The target is an AsnC/Lrp ligand binding domain-containing transcription regulator from Actinomycetota.

Target sequence: MLTAFVLISADVHSIPETAQAVADIDGVTEVYSCAGDVDVIAKIRVRDHDAIAEVVTNRINRLQGVTHTTTHIAFRSYASKETEAGFSVGE

Starting minibinder sequence: SRFKRALRKQKELIEFFEERIPEDEWQVNLTITDYKDGSPPEIEYEFYIKEKHRKILEKAIEKVLNN

All complexes described here are modelled, so every binding outcome is a prediction rather than a measurement.

## Candidate 1

The substitutions I32→H and K36→Y replace binder residues whose backbones pair with target T71 and T67. Adding them should weaken binding. No reliable complex emerges, leaving the cause unclear.

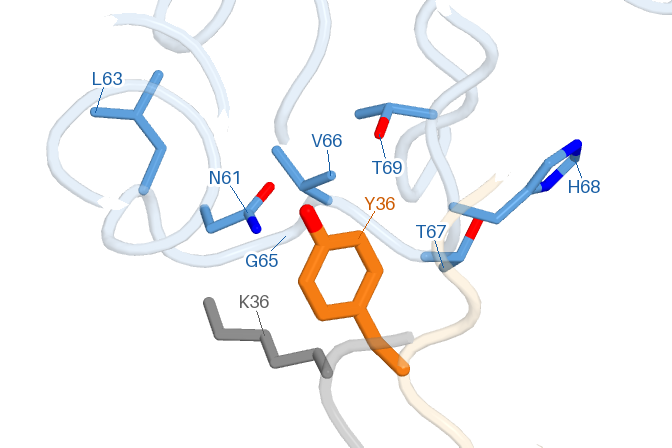
K36→Y near target N61, T67 and H68, with the old side chain gray, the new one orange and target residues blue. Each close-up shows one of several predicted models, with close polar atoms joined by dashes; the description keeps to bonds found in a majority of the models.

## Candidate 2

L7→F and I14→L alter binder helix residues touching target H49, I73 and F75, while E23→M alters a loop residue hydrogen-bonded to target R76. Given these, the variant is expected to fall short of the running best. Its placement is uncertain; phenylalanine may crowd the helix interface.

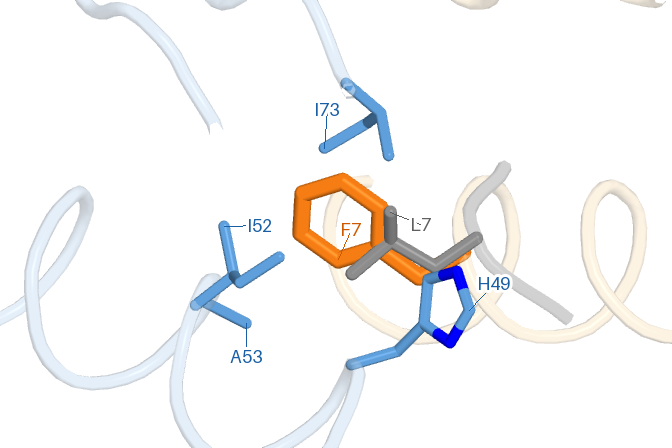
L7→F beside target H49, I52, A53 and I73.

## Candidate 3

K11→E changes a helix residue without steady contact, and Q27→E a strand residue against target F75. The change seems to do nothing for predicted binding. Binder E11 meets target H49, and binder E27 adds a salt bridge to target R76 and a hydrogen bond to target Y78, gains perhaps offset by desolvation.

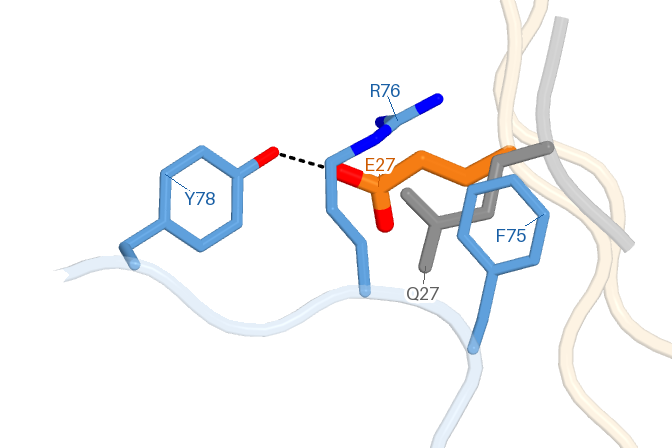
Q27→E with target F75, R76 and Y78.

## Candidate 4

Binder V28 grazes target F75, while binder L30 pairs with and rests against target I73. Two strand substitutions, V28→M and L30→F, weaken predicted binding. The model settles on no clear arrangement, possibly because the larger side chains fit poorly.

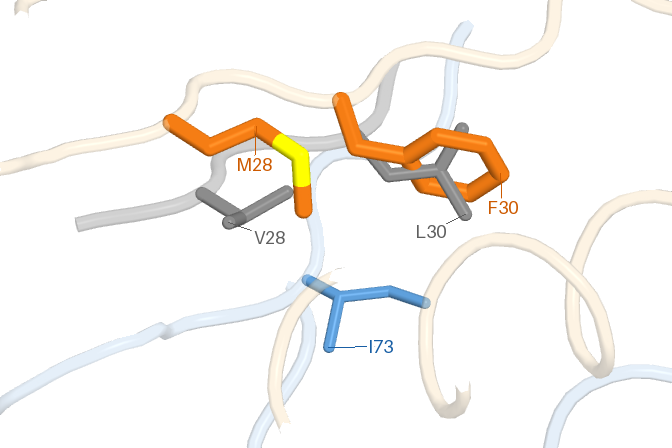
L30→F and V28→M near target I73.

## Candidate 5

F3→K replaces a ring nestled among target I52, A53, V56, T57 and T71; E23→R and D34→T replace partners of target R76 and N61. Together they should make binding weaker. The complex is unresolved, but a charged lysine plausibly suits that largely nonpolar patch poorly.

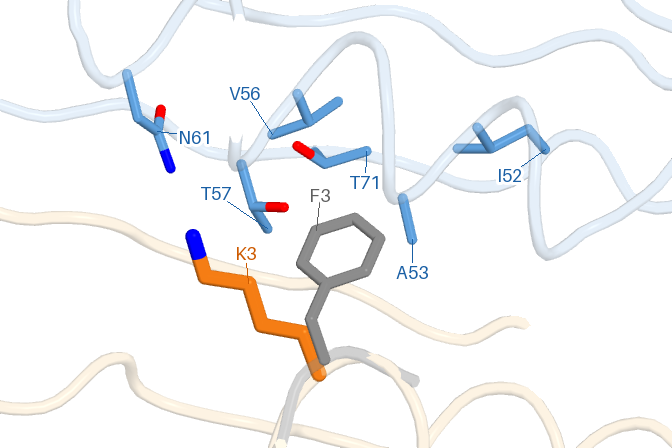
F3→K, overlaid on the earlier pose, among target I52, A53, V56 and T71.

## Candidate 6

E23→I, D34→P and K36→R affect residues making backbone hydrogen bonds with target R76, T69 and T67, respectively. The variant is expected to bind far less well than the running best, and has no dependable placement. Proline lacks an amide hydrogen and may interrupt strand pairing.

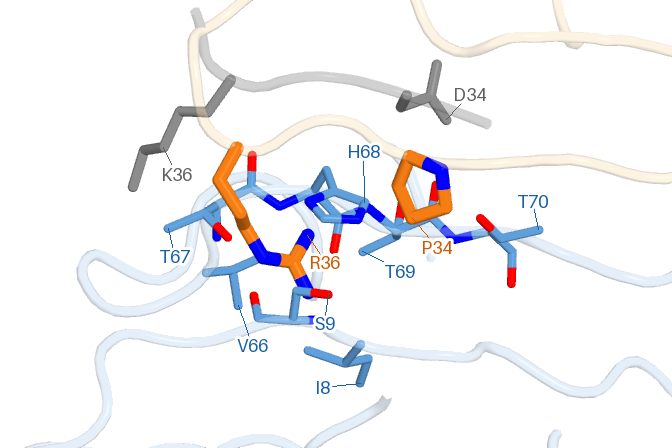
K36→R and D34→P, overlaid on the earlier pose, along target T67, H68 and T69.

## Candidate 7

N29→T alters a residue brushing target F75, and I32→V shortens one paired with target T71. The change seems to hurt predicted binding. No trustworthy contacts are available to explain why.

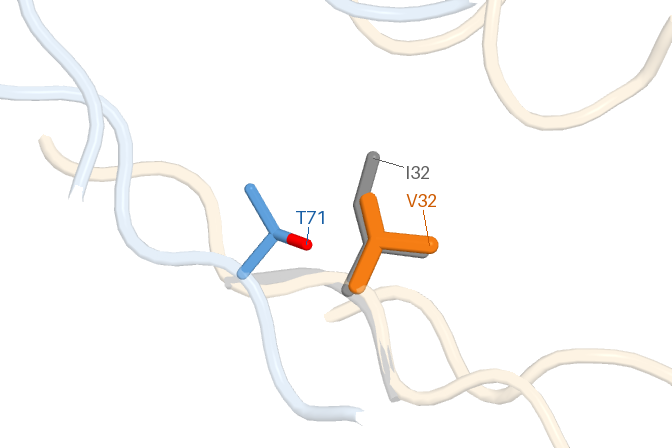
I32→V opposite target T71.

## Candidate 8

Binder Q27 touches target F75, binder T33 hydrogen-bonds to target T70, and binder K36 bonds to the target backbone at L63, Q64 and T67. The substitutions Q27→E, T33→D and K36→L strengthen predicted binding, and all enter the running best.

Binder L36 trades those hydrogen bonds for packing against target N61, V66, T67 and H68. Binder D33 both bonds to and packs against target T70, and binder E27 again reaches target R76 and Y78. Since Q27→E brings no gain in candidate 3, the other two are likelier contributors.

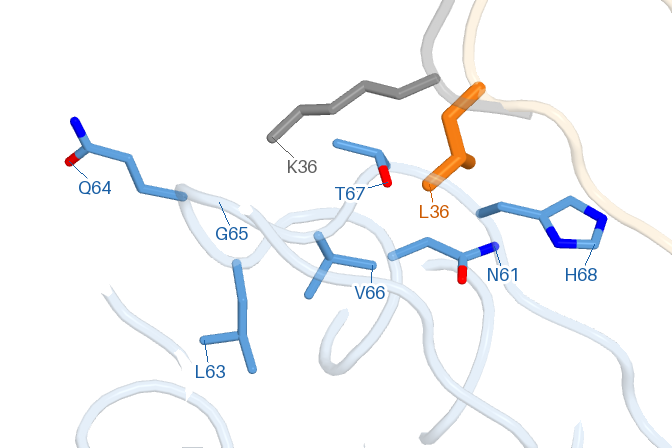
K36→L beside target N61, V66, T67 and H68.

## Candidate 9

I32→T makes the partner of target T71 polar, and L36→I reshapes the leucine lying against target N61 and V66 to H68. Adding them should loosen binding. Binder T32 keeps its backbone bond, but binder I36 misses target V66 and H68, suggesting that branching nearer the backbone fits less well.

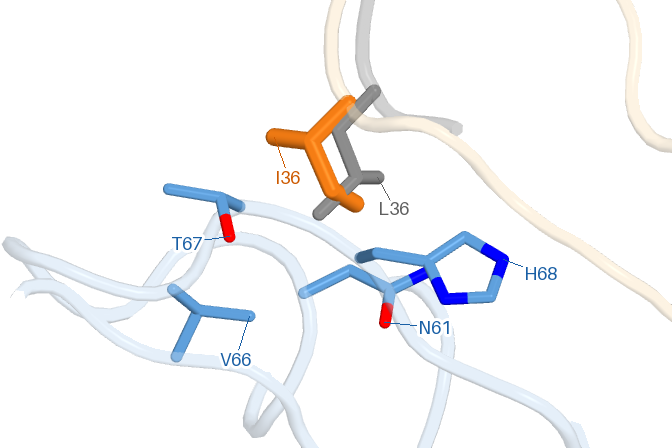
L36→I with target N61, V66, T67 and H68.

## Candidate 10

Q10→Y changes a helix residue touching target I73, and P40→D a loop residue without steady contact. The variant is expected to far surpass the running best in binding, and replaces it. Binder Y10 still touches target I73, binder D40 gains no partner, and binder I14 leaves target F75. These contacts do not explain the gain, though an aromatic ring may cover the isoleucine better.

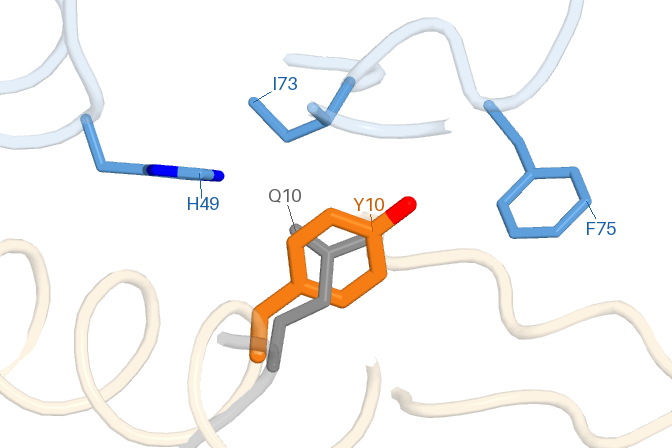
Q10→Y near target H49, I73 and F75.

## Candidate 11

E27→F replaces the salt-bridge partner of target R76, and L36→Y enlarges the residue against target V66. The change seems to hurt predicted binding greatly. Binder F27 loses the bridge, while binder Y36 adds a hydrogen bond to target N61 and contact with target T69. Tyrosine may be too bulky despite touching more.

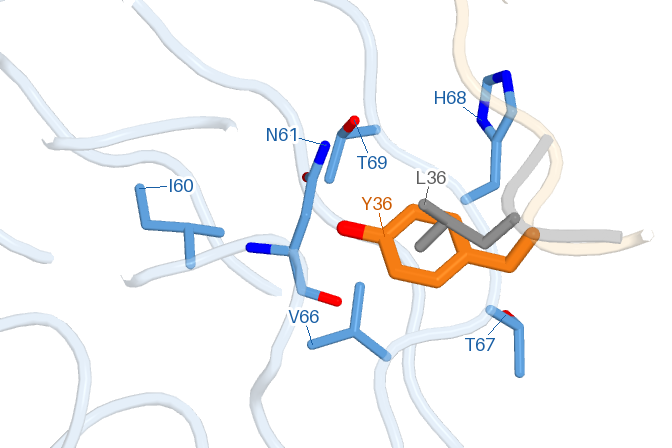
L36→Y among target N61, V66, H68 and T69.

## Candidate 12

Binder E27 bridges to target R76, whereas binder H53 has no steady partner. The substitutions E27→Q and H53→D leave predicted binding about as it is and are not kept. Binder Q27 retains only target F75, so the bridge appears dispensable.

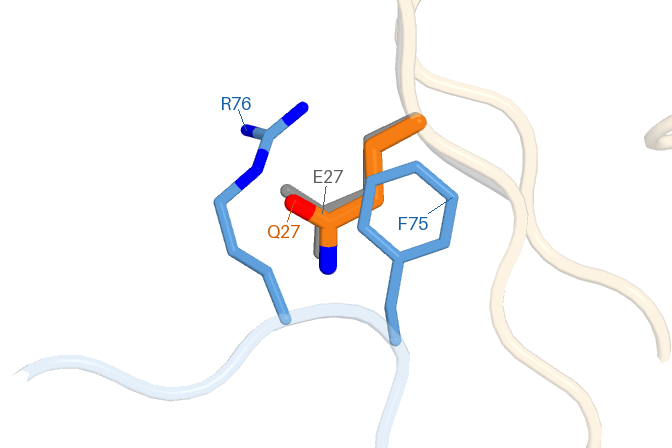
E27→Q beside target F75 and R76.

## Candidate 13

L36→K removes the leucine against target N61, V66 and H68, and S39→D changes a loop residue without steady contact. Adding both should weaken binding. Binder K36 regains hydrogen bonds to target Q64 and T67 but loses most of the packing, which is probably worth more.

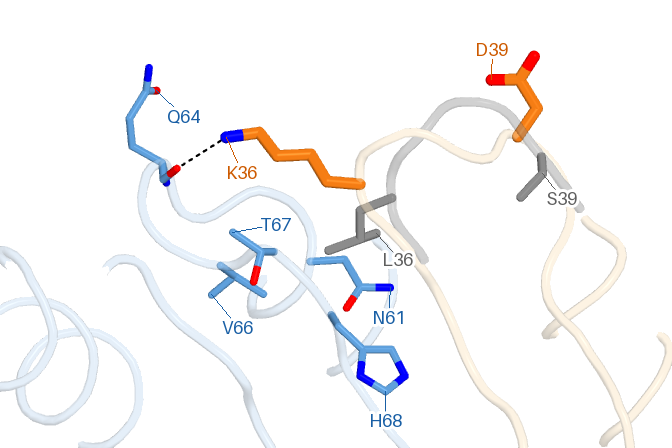
L36→K and S39→D near target N61, Q64 and T67.

## Candidate 14

F3→M replaces the ring on the target's V56 patch, I14→H a residue now out of contact, and I32→V the partner of target T71. The variant is expected to bind about as well as the running best, which stands. Binder M3 keeps most of the patch, binder H14 reaches target F75, and binder K4 and R8 engage target D50. Methionine appears tolerable, although these gains could mask a cost.

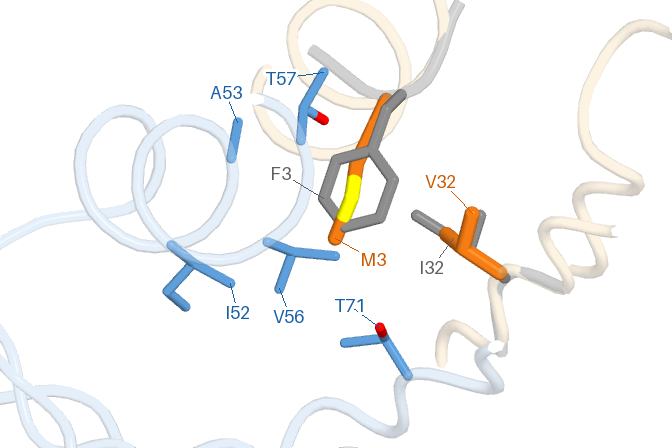
F3→M and I32→V with target A53, V56, T57 and T71.

## Candidate 15

L7→V shortens a residue touching target H49, I52, A53 and I73, L30→K charges another on target I73, and I14→V alters one out of contact. The change seems to hurt predicted binding badly. Binder V7 loses target I52 and A53, and binder K30 keeps only its backbone bond. Poorer hydrophobic coverage is the likely cause.

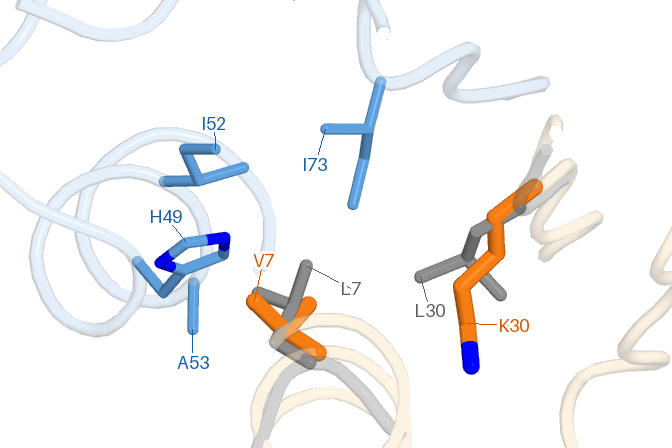
L7→V and L30→K around target H49, I52, A53 and I73.

## Candidate 16

Binder K9 lacks steady contact, binder N29 skims target F75, and binder D33 hydrogen-bonds to target H68 and T70. The substitutions K9→L, N29→D and D33→Y strengthen predicted binding and are carried forward. Binder Y33 rests on target T70 without those bonds, the other two gain no contacts, and binder E27 loses its salt bridge. The contacts leave the improvement unexplained.

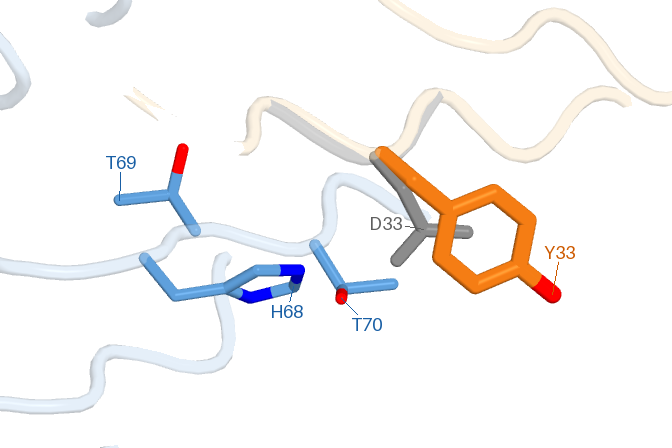
D33→Y along target H68, T69 and T70.

## Candidate 17

W26→L and E27→L replace residues against target F75, and D34→S shortens one bonded to target N61. Adding them should make binding much weaker. Both leucines still touch target F75, while binder S34 keeps its backbone bond to target T69 but loses target N61. That loss, or removal of the broad tryptophan ring, may be responsible.

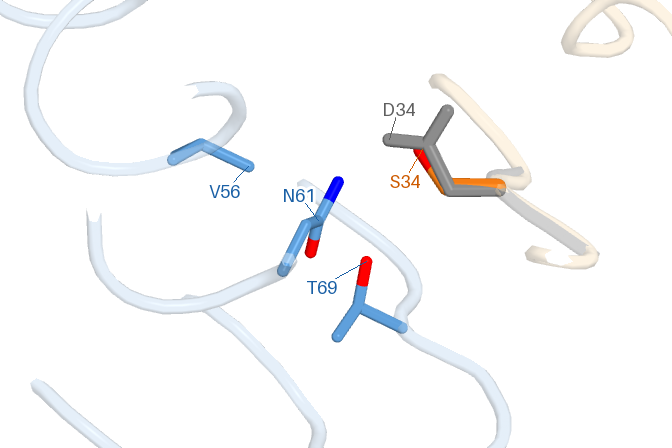
D34→S near target V56, N61 and T69.

## The final design

The best design overall is candidate 16, predicted to bind far better than the start. It carries K9→L, Q10→Y, Q27→E, N29→D, T33→Y, K36→L and P40→D.

Final sequence: SRFKRALRLYKELIEFFEERIPEDEWEVDLTIYDYLDGSDPEIEYEFYIKEKHRKILEKAIEKVLNN

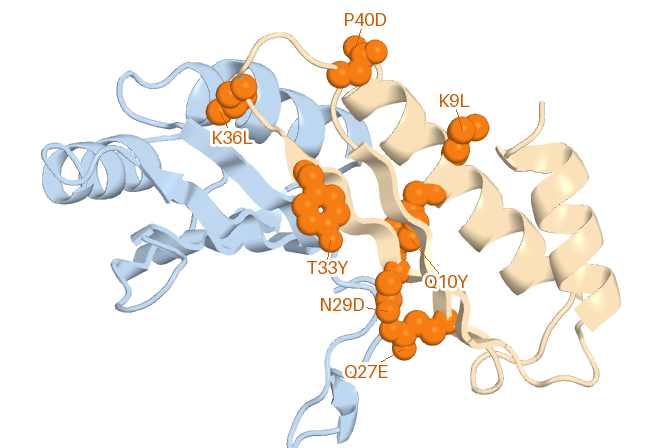
The final complex, with the target pale blue, the binder pale orange and side chains that differ from the start as orange spheres.

The predictions favor a binder strand whose positions 30, 32 and 34 pair with the target backbone at I73, T71 and T69, beside a helix covering target I52, A53, V56 and I73. On the binder, they favor leucine at 7, 30 and 36, a sizeable nonpolar residue at 3, aspartate at 34 facing target N61, and possibly tryptophan at 26 against target F75. Tyrosines at binder positions 10 and 33 accompany gains, whereas a salt bridge from position 27 appears optional.

The predictions disfavor lysine at binder positions 3 and 30, proline within the paired strand, and larger, charged or β-branched replacements for the binder's interface leucines. Because every candidate combines substitutions, each single-position preference remains an inference.